Substitutions in a minibinder against ribosomal protein uL23

The target is large ribosomal subunit protein uL23 from Azotobacter vinelandii.

Target sequence: MNQERVFKVLLGPHISEKATVLAESKKQFVFKVATDATKLEIKKAVEALFDVKVANVTTLNVQGKTKRTVRGLGKRNDWKKAYVALQPGQDLDFASSAE

Starting binder sequence: SREEKIKKIREMLGLLFPVLGDYRNDFNDASDEVRRTVELLRNGEAPDEEAAARKVEKLLREMIIALKNMEARLKWMLFFVRKALSQ

Folding the sequences together gives this model.
Amino acid sequence: MNQERVFKVLLGPHISEKATVLAESKKQFVFKVATDATKLEIKKAVEALFDVKVANVTTLNVQGKTKRTVRGLGKRNDWKKAYVALQPGQDLDFASSAE
Amino acid sequence: SREEKIKKIREMLGLLFPVLGDYRNDFNDASDEVRRTVELLRNGEAPDEEAAARKVEKLLREMIIALKNMEARLKWMLFFVRKALSQ
């Protein structure tokens, strides 16, 4: 996979009450990903970036919200949500390196 | 090369900036709604005070989530910068 593509595929973690429960109970992590990203690209990107093994990727397309702005109605871009399950004994440790 | 890695970091940060702004806007929108709802409660103008209180609780939770997302994005960006600089 092209290194430039890896950075464009994984846009970062997505946190919600549901995502927190999934991380605690099932070691599933939620990412915001490019809308044209495939499950295979997401799997390879996570494995390459974090040096881990991914067991499963599930994706969901999310329609961007319509928001009222100063200039009238604005709409956020559509985005893709990825649920990434790691193989047992694996973890994503990007938060600790930030400290 | 070092320059190539810095270029990739710059491109990634450019992709992340609009998303950070979205979370900031979510926080601000929720904060504004909290202020308005609390004002209604203080003035006795809320038609259902218990529902208004539950609404405030939900909005505060949404504000916490927005802050957590902003923090996670900053940590995501910091992780890449540190990793590239430690080469």

Every structure and effect on binding described here is a computed prediction, not a measurement.

1. Is the p.Ile65Tyr/p.Lys75Ile candidate a better binder than the starting design, a worse one, or equivalent? About equivalent, by prediction. Binder Tyr65 keeps the isoleucine's contacts with target Ile15 and Ser16 and extends to Glu17. Binder Ile75 rests on target Ala98, which the lysine only grazes. Losses elsewhere, including binder Asp22's salt bridge to target Arg76, may offset these gains. The starting design stays the running best.

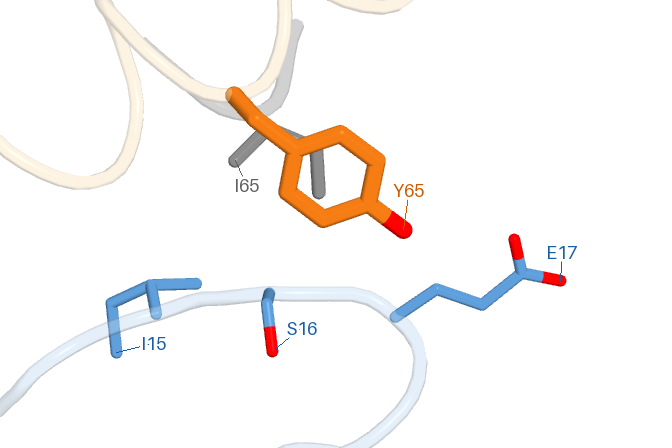
The p.Ile65Tyr substitution, with the old side chain gray, the new one orange, and target Ile15, Ser16 and Glu17 blue. Throughout, dashed lines are the polar contacts of just the one model drawn; the text counts only contacts that most of the models share.

2. Does p.Arg73Gln/p.Ala84Ile bind the target more tightly than the running best does? Yes, it is predicted to bind far more tightly. Binder Gln73 preserves the arginine's hydrogen bond to the backbone of target Leu11 without placing a positive charge beside target Lys32, which probably relieves repulsion. Binder Ile84 adds a faint contact with target Phe7. Neither substitution is tested alone, and both are carried forward.

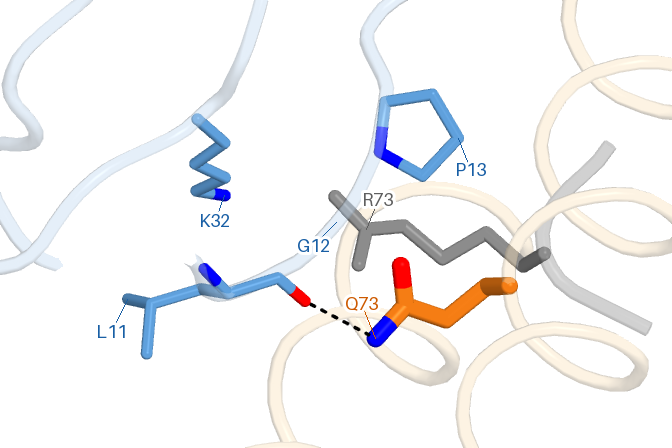
The p.Arg73Gln substitution with target Leu11, Gly12, Pro13 and Lys32.

3. Does p.Leu78Ile/p.Phe80Met make this a weaker binder? No, a stronger one in the prediction. Binder Ile78 reaches target Ala98, whereas the leucine has no lasting partner. Binder Met80 lies against target Phe7 and Leu49, where the phenylalanine meets Val6 and Phe7. The pair may fit this nonpolar surface more closely, and both join the running best.

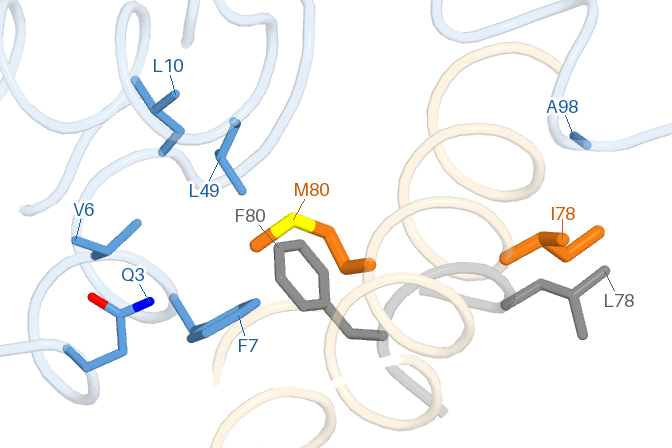
The p.Leu78Ile/p.Phe80Met substitutions with target Val6, Phe7, Leu49 and Ala98.

4. In which direction, if any, does p.Lys7Arg/p.Ala30Ser move binding? Predicted binding hardly moves. Binder Arg7 forms a salt bridge with target Glu4 that the lysine lacks, while binder position 30 stays out of contact. An exposed ion pair may gain little over interacting with water. Neither substitution is kept.

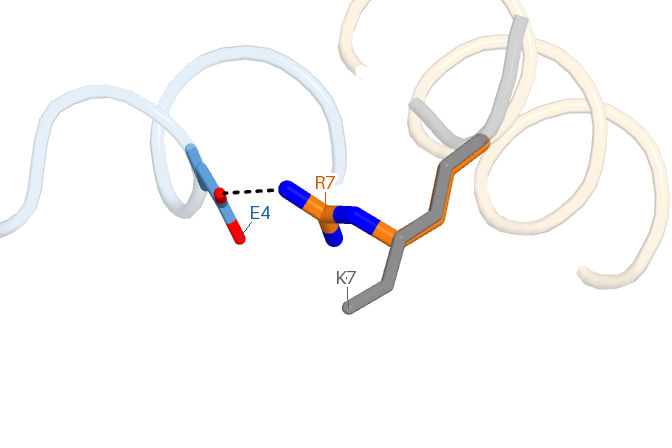
The p.Lys7Arg substitution with target Glu4.

5. Is p.Glu39Asp/p.Glu57Ala better, worse or equivalent? It is modelled as roughly equivalent. Neither binder position engages the target consistently, before or after, which probably explains why shortening one acidic side chain and removing another matters so little. The running best stands.

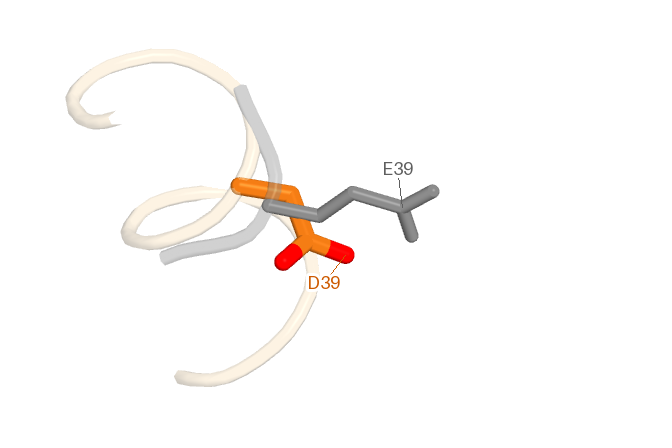
The p.Glu39Asp substitution, with no target residue near enough to draw.

6. Does p.Lys75Val/p.Lys83Leu hold the target more tightly? No, slightly less tightly, by prediction. Binder Val75 meets target Phe94, Ala95 and Ala98, just as the lysine does. Binder Leu83 touches target Phe7 but gives up the lysine's packing and hydrogen bond to the backbone at target Leu49. A leucine side chain cannot donate that bond, which may contribute to the pair's small loss. Both are dropped.

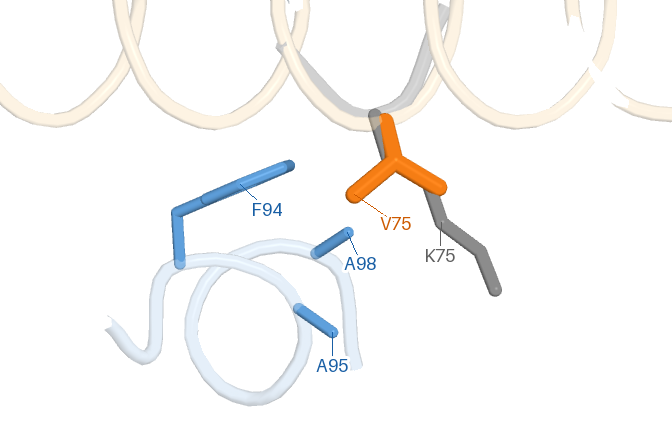
The p.Lys75Val substitution with target Phe94, Ala95 and Ala98.

7. Does p.Asn69Asp/p.Gln87Trp weaken the binder? Yes, predicted binding is far weaker. Binder Asn69 sits against target Ile15 and hydrogen-bonds to its backbone, whereas Asp69 scarcely reaches it, plausibly because a carboxylate cannot replace an amide as a donor. Binder Trp87 keeps the glutamine's contact with target Phe7 and adds Gln3. Elsewhere, binder Tyr23 and Trp76 lose hydrogen bonds to the target. Either substitution could contribute, and neither is kept.

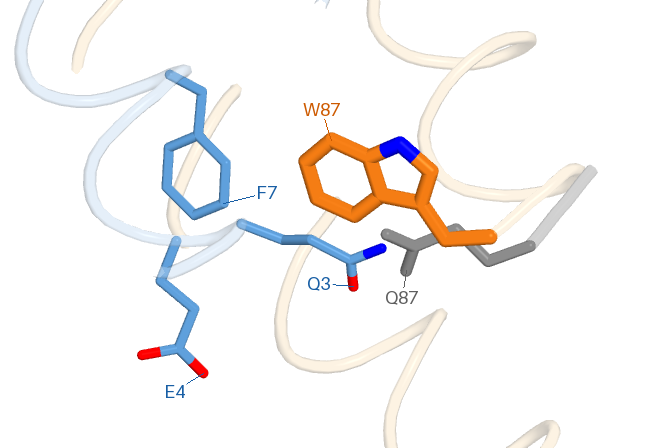
The p.Gln87Trp substitution with target Gln3, Glu4 and Phe7.

8. Which way does binding shift with p.Glu11Ser/p.Asp26Glu? Neither way appreciably, as computed. Binder position 11 trades a salt bridge with target Lys8 for a hydrogen bond, and position 26 loses its bridge to target Arg76. A new ion pair between binder Asp22 and target Lys32 may compensate. The running best is unchanged.

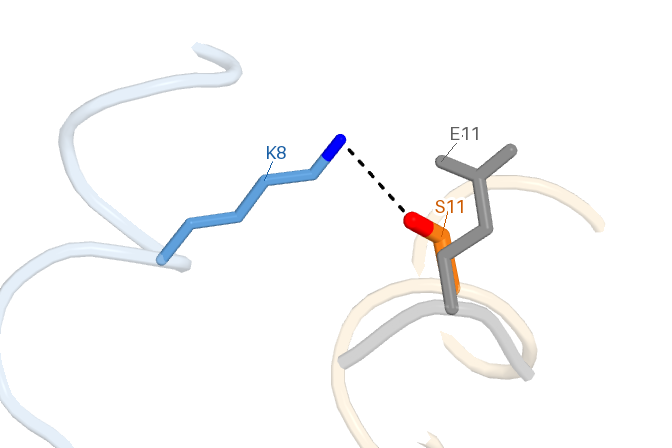
The p.Glu11Ser substitution with target Lys8.

9. Does p.Lys8Leu give a better, worse or equivalent binder? A slightly better one, by prediction. The binder's lysine only brushes target Glu4, while leucine settles against both Glu4 and Phe7. An uncharged side chain may suit the edge of this nonpolar patch. This candidate becomes the running best.

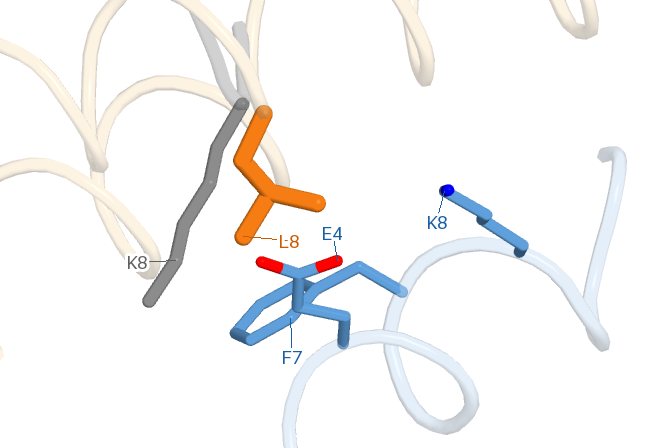
The p.Lys8Leu substitution with target Glu4, Phe7 and Lys8.

10. Does p.Phe79Met bind more tightly than the running best? No, it is expected to bind about as tightly. Binder Met79 retains the ring's contacts with target Phe50, Phe94 and Ser97 and adds Ala98, suggesting that nonpolar bulk matters more here than aromaticity. Phenylalanine stays.

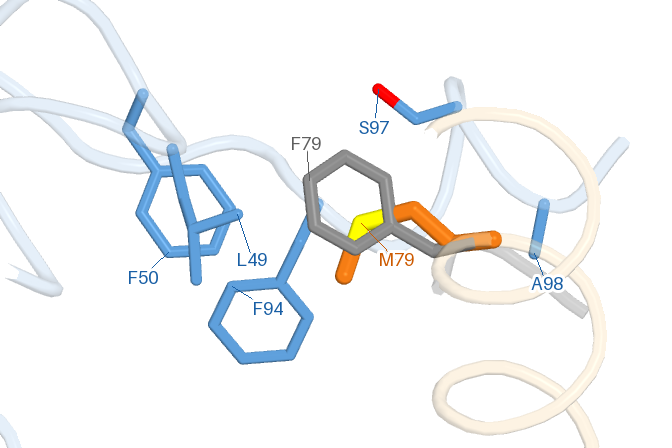
The p.Phe79Met substitution with target Phe50, Phe94, Ser97 and Ala98.

11. Is the binder weaker with p.Met12Tyr/p.Asp29Tyr? Yes, much weaker in the prediction. Binder Tyr12 keeps the methionine's contact with target Phe7, reaches Lys8 and hydrogen-bonds to the target backbone at Phe7 and Leu10. Binder Tyr29, however, forfeits the aspartate's salt bridges to target Lys67 and Arg76 and merely skims Arg68. Lost charge pairing is a likely cause, though the bulkier residue 12 may share the blame. Both are discarded.

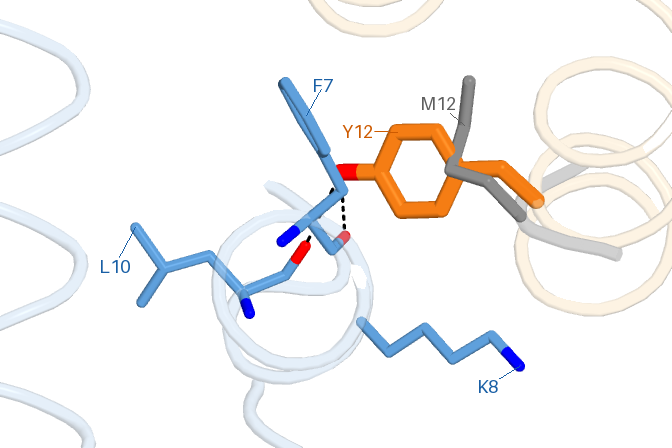
The p.Met12Tyr substitution with target Phe7, Lys8 and Leu10.

12. Does binding go up or down with p.Gln73Ser/p.Ile84Tyr? It is predicted to stay about level. Binder Ser73 loses the hydrogen bond to the backbone of target Leu11, and binder Tyr84 touches target Phe7 more lightly than isoleucine does. That bond appears dispensable, consistent with glutamine and serine both serving by avoiding arginine's charge. The running best holds.

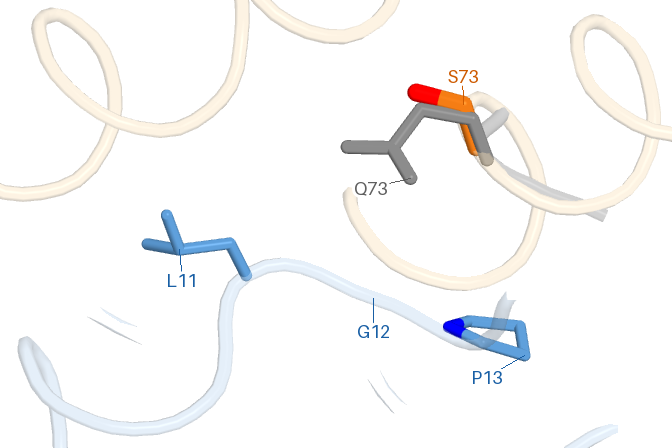
The p.Gln73Ser substitution with target Leu11, Gly12 and Pro13.

13. Is p.Lys68Val/p.Ala72Ile an improvement, a setback or a match? A near match in modelled binding. Glancing contacts become firmer, with binder Val68 against target Ile15 and binder Ile72 against target Pro13, Ile15 and Phe94. Binder Lys75 meanwhile leaves target Phe94 and Ala95, perhaps cancelling the benefit. Neither substitution is adopted.

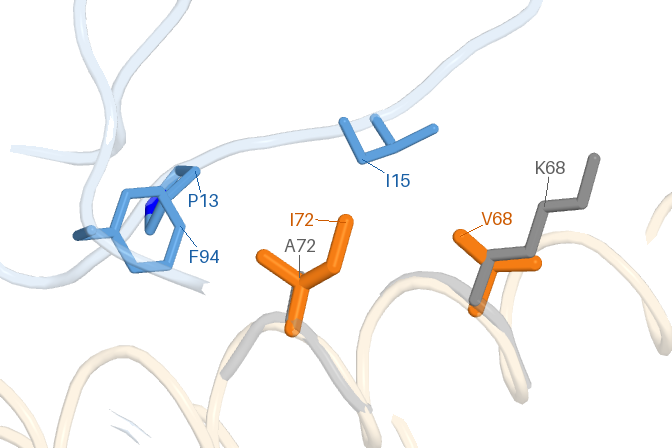
The p.Lys68Val/p.Ala72Ile substitutions with target Pro13, Ile15 and Phe94.

14. Does p.Leu8Ile tighten binding? No, predicted affinity is about the same. Both isomers lie against target Glu4 and Phe7, so the position of the side chain's branch seems unimportant. The binder keeps Leu8.

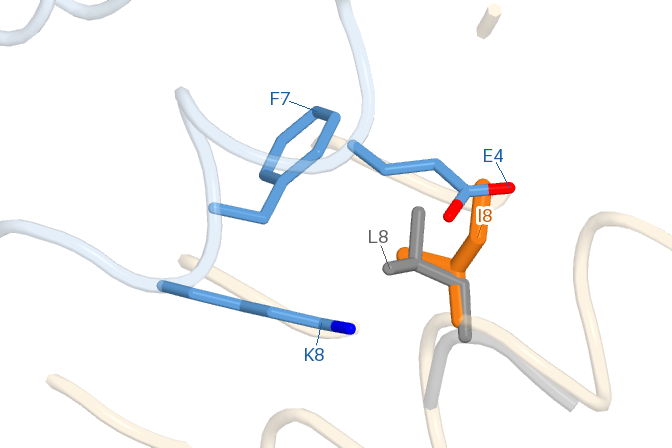
The p.Leu8Ile substitution with target Glu4, Phe7 and Lys8.

15. Does p.Met12Leu/p.Ala72Met make a weaker binder? No, computed binding is essentially unchanged. Binder Leu12 takes over the methionine's contact with target Phe7. Binder Met72 engages target Pro13 and Phe94 more fully than alanine does, but binder Lys75 loses target Phe94, suggesting another even trade. The running best remains.

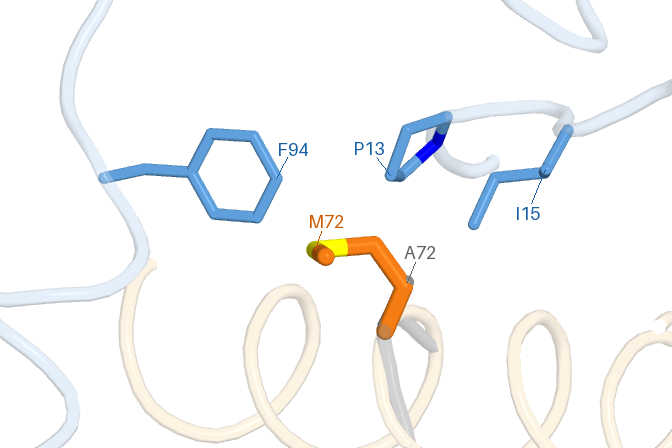
The p.Ala72Met substitution with target Pro13, Ile15 and Phe94.

16. What direction does binding take with p.Leu8Gln/p.Ala72Met? No clear shift is predicted. Binder Gln8 keeps target Glu4 but loses Phe7, so the ring contact may be optional. Binder Met72 covers target Pro13, Ile15 and Phe94, while binder Lys75 again loses packing. The two substitutions could mask each other, and neither is carried forward.

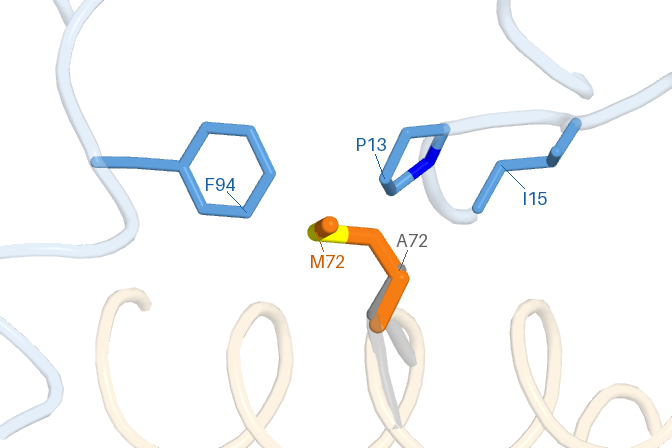
The p.Ala72Met substitution beside target Pro13, Ile15 and Phe94.

The best design overall is candidate 9, which carries p.Lys8Leu/p.Arg73Gln/p.Leu78Ile/p.Phe80Met/p.Ala84Ile. It is predicted to bind far better than the starting design, with a confidently modelled interface.

Final sequence: SREEKIKLIREMLGLLFPVLGDYRNDFNDASDEVRRTVELLRNGEAPDEEAAARKVEKLLREMIIALKNMEAQLKWMIFMVRKILSQ

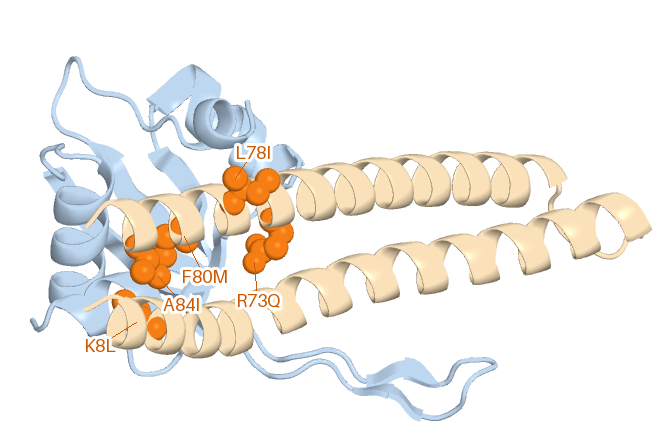
The final complex, with the target pale blue, the binder pale orange, and side chains that differ from the start as orange spheres.

What does this target want from a binder? The predictions favor a nonpolar face on the binder's second helix. Binder Trp76, never varied, sits among target Leu10, Pro13, Phe31, Leu49, Phe50 and Phe94, supported by phenylalanine or methionine at binder position 79. Binder Ile78 and Met80, favored as a pair, extend this face to target Ala98, Phe7 and Leu49, and binder Ile84 also meets target Phe7. Leucine or isoleucine at binder position 8 offers a small advantage over lysine.

Around that core, the predictions favor a neutral residue at binder position 73, near target Lys32, an asparagine at 69 to bond with the backbone of target Ile15, and an aspartate at 29 facing target Lys67 and Arg76. All three preferences are inferred from paired substitutions. The things to avoid are arginine at binder position 73, the pairs p.Asn69Asp/p.Gln87Trp and p.Met12Tyr/p.Asp29Tyr, and, more mildly, p.Lys75Val/p.Lys83Leu. Extra bulk at binder position 65 or 72 adds contacts but brings no predicted gain in the combinations tried.